Researcher: The target is a haloacid dehalogenase from Actinomycetes: MDELYARYAEETGISPERLRRAVADVGADLGMHPLAPLELGRISEAEWGARVRAALRARHPGLDLGAARLERFGEQWLGGRPGNPVMAAVVRAVRAAGHPVGLLTNNVPEWEGHWRRITAPAGRFDAVVDSCRVGVRKPDPAVFRIAAAASPTARHVLVDDLPENCAAAAAAGWRTVCFRDDAQASGELSALLGIPLPGPGTLPAAGTLPATGPLTSGRAGRTP

The starting design is a 64-residue minibinder: MRRRRAYIAEVWGKRYELELDPEALAGRRDREFIFVAFNSFSPGSPFFNPNDPALQRVLRRLRR

Computed backbone of the complex, before any changes:
């Protein structure tokens, strides 16, 4: 489901297909993966946005781009987007159990305020490895070597929604949770670490953690 | 007062700037370090809220 693209299309009139193609054109013109110009920090958001605008105009000369703030793309892409309270609670519980937690992000320099806001309910990260700051992005094996070099532990786990990133981490000797949804990811991480973790059905309001482990019973009574 | 430090890692002769919390890292040598992704262009990224009501209204309209 392309929720970010759907929201962007609603706000700007730029369909997901047209946006993806224009982004790919910019990457191709620079000899790079579609996302790499931004996520490696090779060009500014403003320059990238201007290139996307030119690509859209070249393919769709009649397209009204007046609602698109392409040169400040992150404002429309990530602005006002809430975080995931279940994953925030999972991060806090993992840290409370004594495991350090880091952020390993493919991201853009100008969007730091957005991802810090979105992840803030998780609390502090023990490390942040950001592709645009280190100049290396997932699934490049070098990014896992950089993260491991910053880590005081011998063992590492990646929780990531993109299968290619999980495959690359596994090739680097990491354990992985390929994220599909909160319940699946919490359960797999709980099993890997041997600790209870919150899931969607056990999450207290406003980011507090239960004092006990996750609910153990699916047989709770139902009354009409 | 806590402050974050940039840590310079060197991999194959290249230096990298990292954001670390050195107090949080002390004494954790025998633990797993869990890295959670944020993939800025992926709607399935672990930190995005899949149930954002404004987004769900948009998606319902687009399904028509």
């Amino acid at each position: 489901m392309d929720e970010l693209y759907a929201r962007y299309a609603e706000e700007t009139g730029i369909s997901p297909e047209r946006l993806r193609r224009a982004v790919a054109d910019v990457g191709a013109d620079l000899g790079m993966h579609p996302l790499a110009p931004l996520e490696l920090g090779r060009i500014s958001e403003a320059e990238w946005g201007a290139r996307v605008r030119a690509a859209l105009r070249a393919r769709h000369p009649g397209l009204d781009l007046g609602a698109a703030r392409l040169e400040r793309f992150g404002e429309q892409w990530l602005g006002g987007r809430p975080g995931n309270p279940v994953m925030a609670a999972v991060v806090r519980a993992v840290r409370a159990a004594g495991h350090p937690v880091g952020l390993l992000t493919n991201n853009v320099p100008e969007w730091e305020g957005h991802w810090r806001r979105i992840t803030a309910p998780a609390g502090r990260f023990d490390a942040v490895v950001d592709s645009c700051r280190v100049g290396v992005r997932k699934p490049d094996p070098a990014v896992f070597r950089i993260a491991a070099a910053a880590s005081p532990t011998a063992r590492h786990v990646l929780v990531d929604d993109l299968p290619e990133n999980c495959a690359a981490a596994a090739a680097a000797g990491w354990r992985t949770v390929c994220f599909r949804d909160d319940a699946q990811a919490s359960g797999e991480l709980s099993a890997l670490l041997g600790i209870p973790l919150p899931g969607p059905g056990t999450l207290p309001a406003a980011g507090t953690l239960p004092a006990t482990g996750p609910l153990t019973s699916g047989r709770a009574g139902r009354t009409p | 007062m806590r402050r974050r430090r940039a840590y310079i890692a060197e991999v194959w002769g290249k230096r990298y700037e990292l954001e670390l919390d050195p107090e949080a890292l002390a004494g954790r040598r025998d633990r797993e370090f869990i890295f959670v992704a944020f993939n800025s262009f992926s709607p399935g990224s672990p930190f995005f809220n899949p149930n954002d009501p404004a987004l769900q209204r948009v998606l319902r309209r687009l399904r028509r």

How does it sit?

Modeller: All structures and outcomes here are computed predictions, not experimental measurements. The binder's third strand, Phe33 to Phe38, makes backbone hydrogen bonds between the target strands carrying Gly102 and Val157. The following loop reaches hydrophobic and charged target residues, and the binder's helix lies against the target's N-terminal helix. Its first two strands cover the area around target Ile146.

Researcher: What does E17T/L18F do in the second strand?

Modeller: The prediction hardly moves, so the start remains the baseline. Thr17 gives up glutamate's salt bridge to target Arg133. Phe18 keeps target Val129 but trades Ile146 and Ala150 for Val128. The separate effects are unknown.

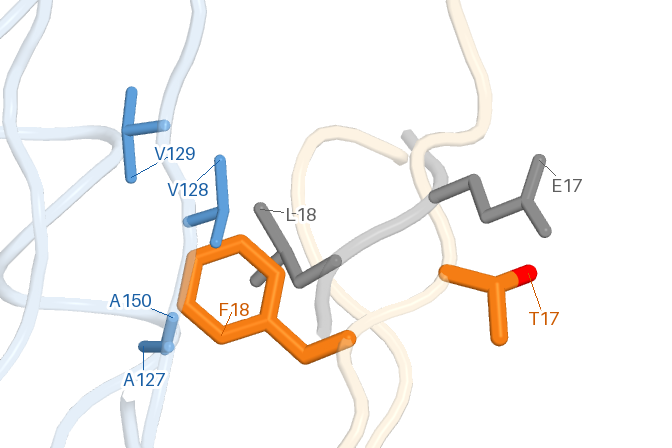
E17T/L18F near target Val128 and Val129, with the old binder laid onto the new pose, old side chains gray, new ones orange and target residues blue. The close-ups each come from a single predicted structure, whose polar contacts are dashed; the text follows the consensus of the predictions, so the two can differ.

Researcher: And N49F, in the loop before the helix?

Modeller: It comes out about level and is not kept. Asn49 touches target Pro82, and the ring also reaches Asn84 and Pro85, but covering more of that target loop brings no evident benefit.

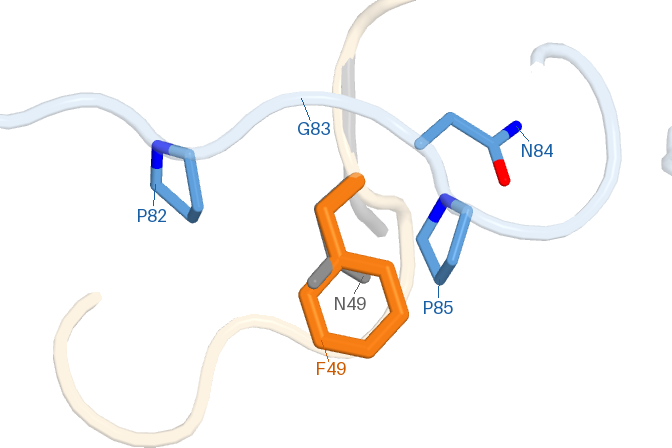
N49F beside target Pro82, Asn84 and Pro85.

Researcher: What about N39W, just after the third strand?

Modeller: The modelled interface deteriorates. Asn39 hydrogen-bonds to target Lys138, Asp160 and Asp161. Tryptophan exchanges these for a bond to target Glu39 and packing against target Leu35 and Asn106, while binder Ser40 loses its bonds to Asn106. A small amide probably suits this charged cluster better than a bulky ring.

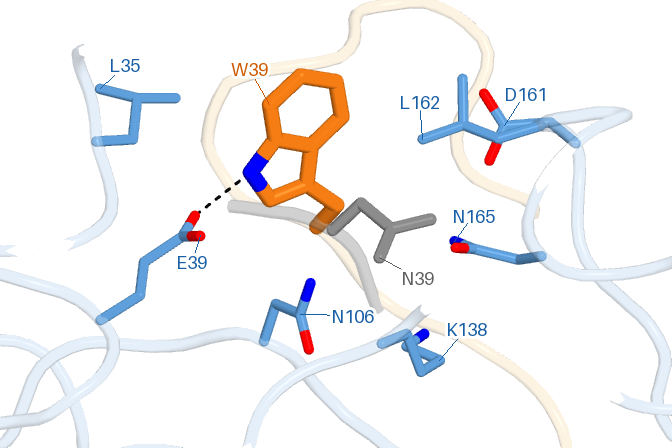
N39W among target Glu39, Asn106, Lys138 and Asp161.

Researcher: How does A24L fare, in the loop after the second strand?

Modeller: There is no appreciable change, and alanine stays. Both side chains touch target Asp126. Leucine extends to target Pro100 and Pro152, apparently without adding anything useful.

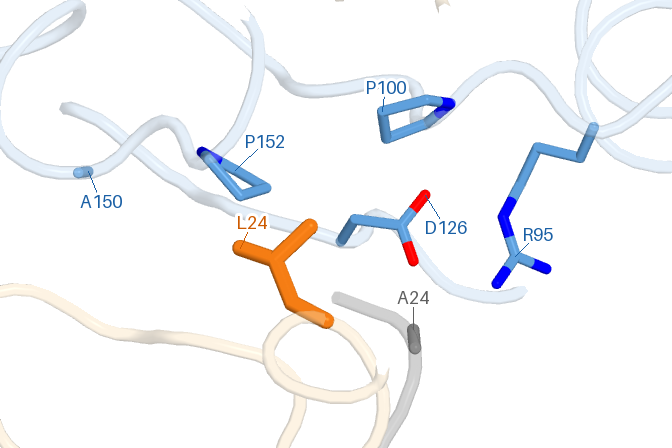
A24L with target Pro100, Asp126 and Pro152.

Researcher: What happens with F35L/S40P?

Modeller: This is a predicted gain and becomes the baseline. In the third strand, binder Leu35 keeps phenylalanine's contacts with target Gly102, Leu104, Ala147 and Trp174. In the following loop, Pro40 loses serine's hydrogen bonds to target Glu39 and Asn106, keeps the backbone bond to Trp77 and adds packing on Leu78. Proline may stiffen the loop, or leucine may fit more easily, but neither can be credited alone.

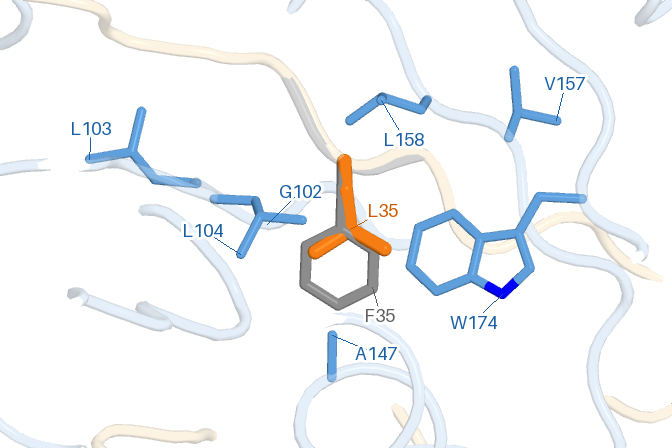
F35L among target Leu104, Ala147 and Trp174.

Researcher: And the loop substitutions L25Y/F48L?

Modeller: Together they give a predicted loss. Leu25 touches target Pro100, Asp126, Ala150 and Ser151, whereas tyrosine meets only Ser151 and Pro152 and loses a backbone bond to Ser151. Leu48 leaves phenylalanine's partners, target Leu78 and Arg81, for Ile118. Either rearrangement could be responsible.

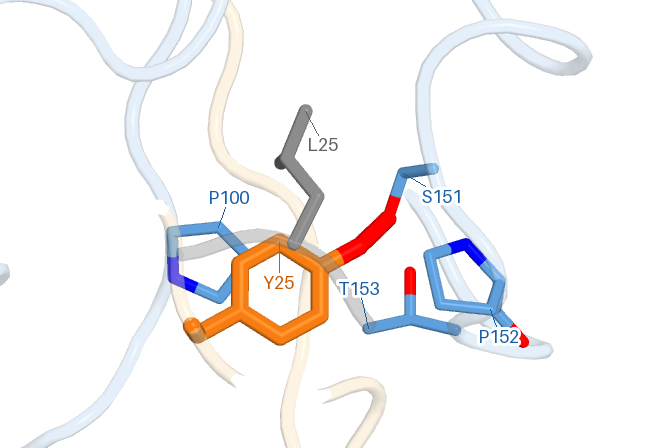
L25Y near target Ser151 and Pro152, with the old binder laid onto the new pose.

Researcher: What does I34V do in the third strand?

Modeller: The variant ties with the baseline, which keeps isoleucine. Valine preserves the backbone bonds to target Pro100 and Gly102 and the packing on Leu189 and Leu193, exchanging Val157 for Val94. Either branched hydrophobic residue seems adequate.

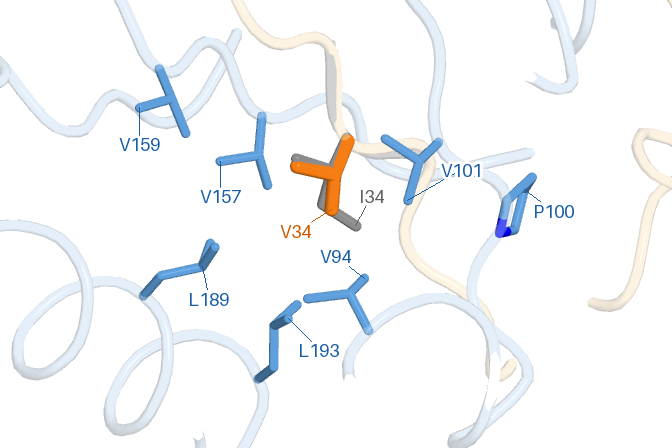
I34V among target Val94, Val157, Leu189 and Leu193.

Researcher: And S42D, in the loop beyond that strand?

Modeller: The result is essentially unchanged, and serine stays. Aspartate loses the hydrogen bond to target Asp161 and puts a like charge beside it. New packing on target Leu162 may compensate.

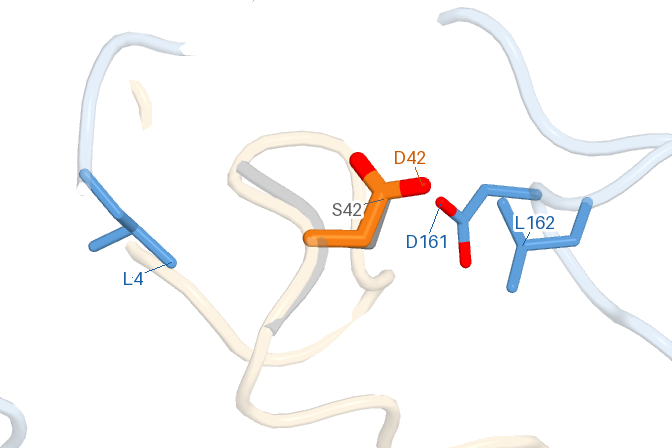
S42D beside target Asp161 and Leu162.

Researcher: What about W12D, between the first two strands?

Modeller: The modelled interface improves, and Asp12 is carried forward. Tryptophan simply rests against target Arg145, while aspartate keeps that contact and adds a salt bridge. Charge pairing is the likely reason, perhaps helped by a restored salt bridge between binder Asp21 and target Arg124.

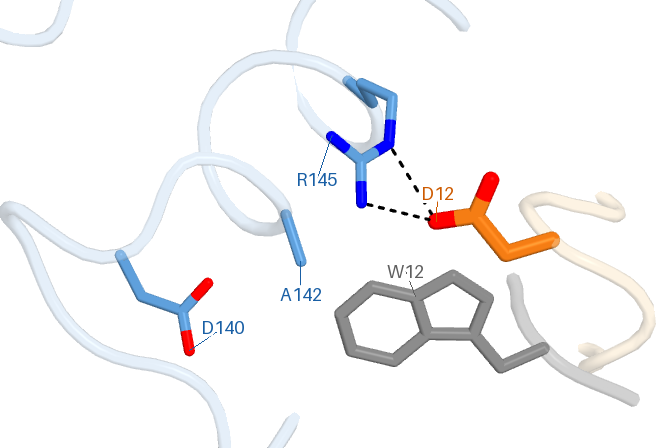
W12D near target Ala142 and Arg145.

Researcher: How do the loop substitutions D30P/F47Y compare?

Modeller: They bring a predicted loss. Asp30 only grazes target His99, and proline has no lasting partner. Tyr47 keeps phenylalanine's contacts with target Val91, Leu103, Thr119 and Phe125 but loses Met87. A hydroxyl may be unwelcome in this largely hydrophobic pocket, or proline may strain its own loop.

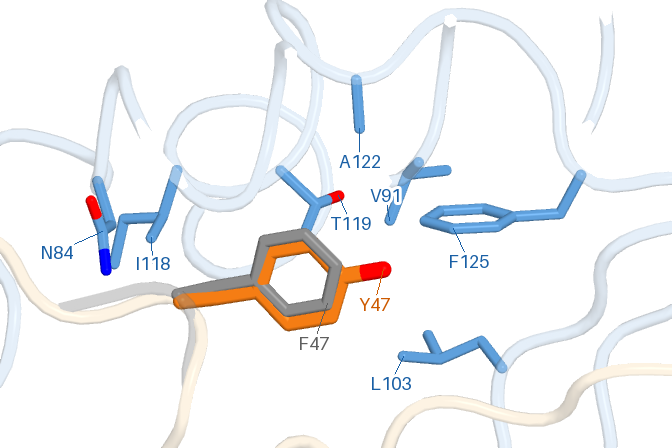
F47Y among target Val91, Leu103, Thr119 and Phe125.

Researcher: And L20A, just past the second strand?

Modeller: A predicted gain makes this the baseline. Alanine touches target Ala127 and Ala150 just as leucine does, so those contacts do not explain it. Elsewhere, binder Arg5 gains packing on target Arg124 and a hydrogen bond to the Phe125 backbone, while binder Asp21 loses its bonds to target Arg124 and Asp126. The smaller side chain may let this region settle differently.

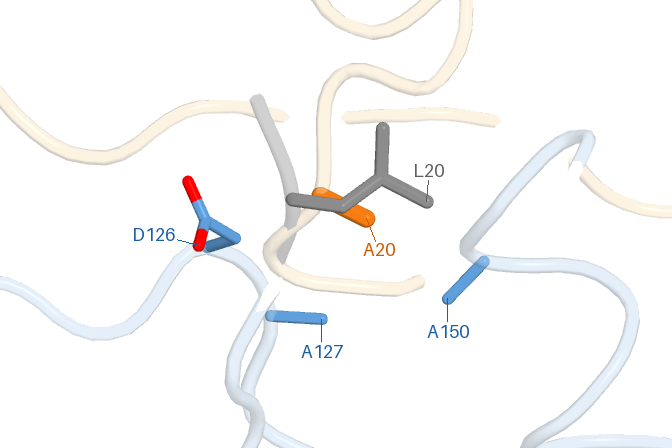
L20A beside target Ala127 and Ala150.

Researcher: What does Y16M do in the second strand?

Modeller: Here the modelled interface deteriorates. Tyrosine spans target Val134 and Ile146, but methionine reaches only Ile146, and binder Arg5 loses its bonds to the target backbone. The broad ring probably covers this hydrophobic patch better.

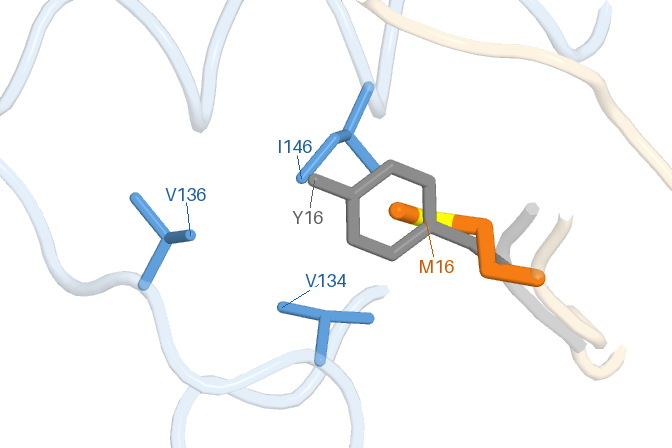
Y16M with target Val134, Val136 and Ile146.

Researcher: And P46W, in the loop before the helix?

Modeller: The outcome is a predicted loss. Proline sits against target Met87 and Phe179, with a backbone hydrogen bond to Asn84. Tryptophan gives these up and touches target Val91, while binder Phe47 also loses Met87. It appears too large for the site.

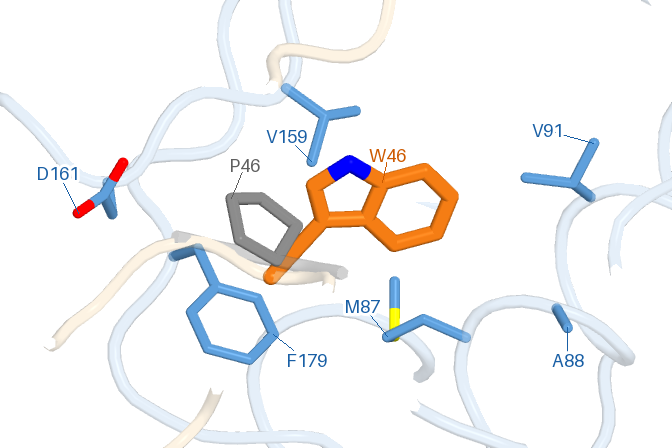
P46W near target Met87, Val91 and Phe179.

Researcher: What about R5K/A20L?

Modeller: With this pair, the modelled interface deteriorates. In the N-terminal loop, Lys5 finds no stable partner, whereas arginine bonds to the backbone of target Phe125 and Asp126. Leu20 still touches target Ala127 and Ala150. Reversing L20A plausibly costs something, so lysine's share is uncertain.

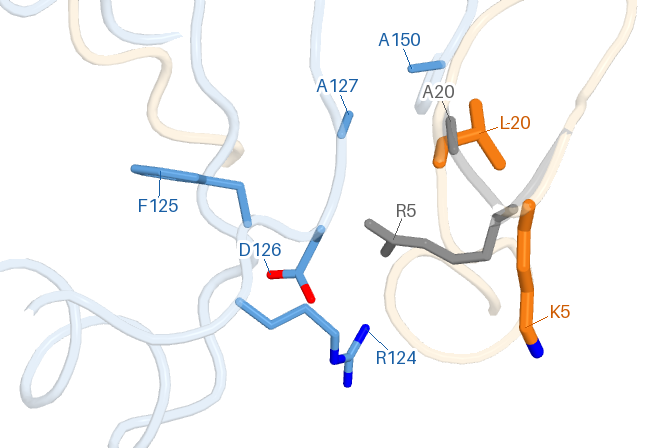
R5K/A20L with target Phe125, Asp126, Ala127 and Ala150.

Researcher: How does S42D/P46V fare?

Modeller: It registers a predicted loss. Asp42 again replaces a hydrogen bond to target Asp161 with a nearby like charge. Val46 keeps proline's contacts with target Asn84, Met87 and Phe179. Since S42D alone is neutral on an earlier baseline, suspicion falls on losing proline's rigidity in this loop, though the combination may matter.

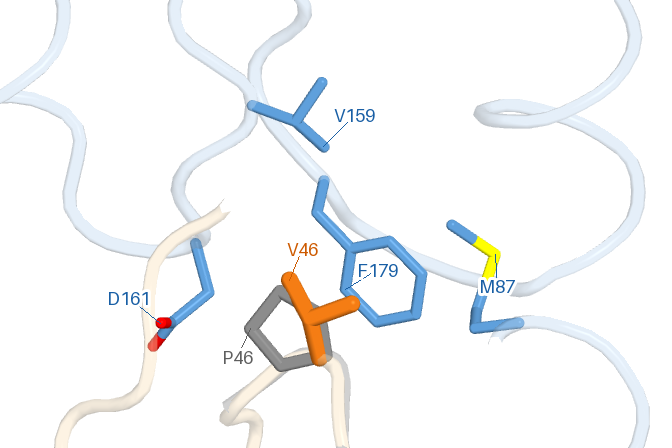
P46V near target Met87, Asp161 and Phe179.

Researcher: And P43R/A54Q?

Modeller: The prediction holds steady, and neither is kept. In the loop, Arg43 retains target Glu3 and Leu4 but loses Asp2. In the helix, Ala54 scarcely reaches target Arg7, whereas glutamine hydrogen-bonds to Arg7 and Arg222. These added bonds yield no net advantage for the pair.

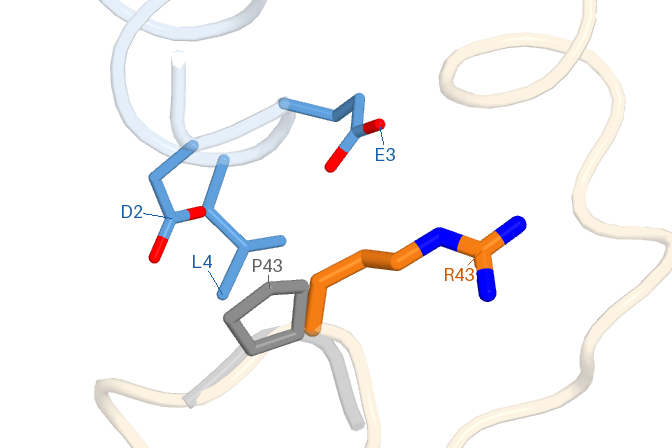
P43R beside target Asp2, Glu3 and Leu4.

Researcher: Which design is best overall?

Modeller: The one carrying W12D/L20A/F35L/S40P. It shows a large predicted gain over the start, and its interface is modelled with confidence: MRRRRAYIAEVDGKRYELEADPEALAGRRDREFILVAFNPFSPGSPFFNPNDPALQRVLRRLRR

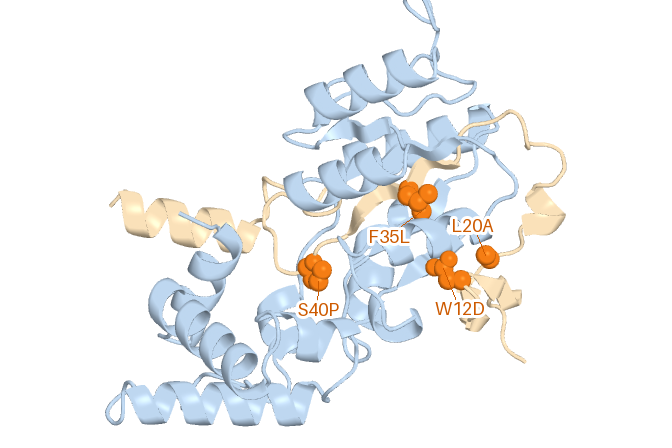
The whole final complex, with the target pale blue, the binder pale orange and the side chains that differ from the start as orange spheres.

Researcher: What does this target want from a binder?

Modeller: The predictions favor a strand at binder positions 33 to 38, paired with the target on both edges and carrying hydrophobic side chains. Isoleucine or valine serves at 34, and Leu35 does well together with Pro40. In the following loop, they favor a small polar Asn39 for the target's charged cluster and proline at 46. Phenylalanine remains the safer choice at 47 and 48, as do Leu25 and Arg5, though that evidence comes from paired substitutions.

Elsewhere, they favor an acidic residue at 12 facing target Arg145, an aromatic ring at 16 and a small side chain at 20. They argue against tryptophan at 39 or 46 and methionine at 16, and show no reward for simply adding hydrophobic bulk at 24 or 49.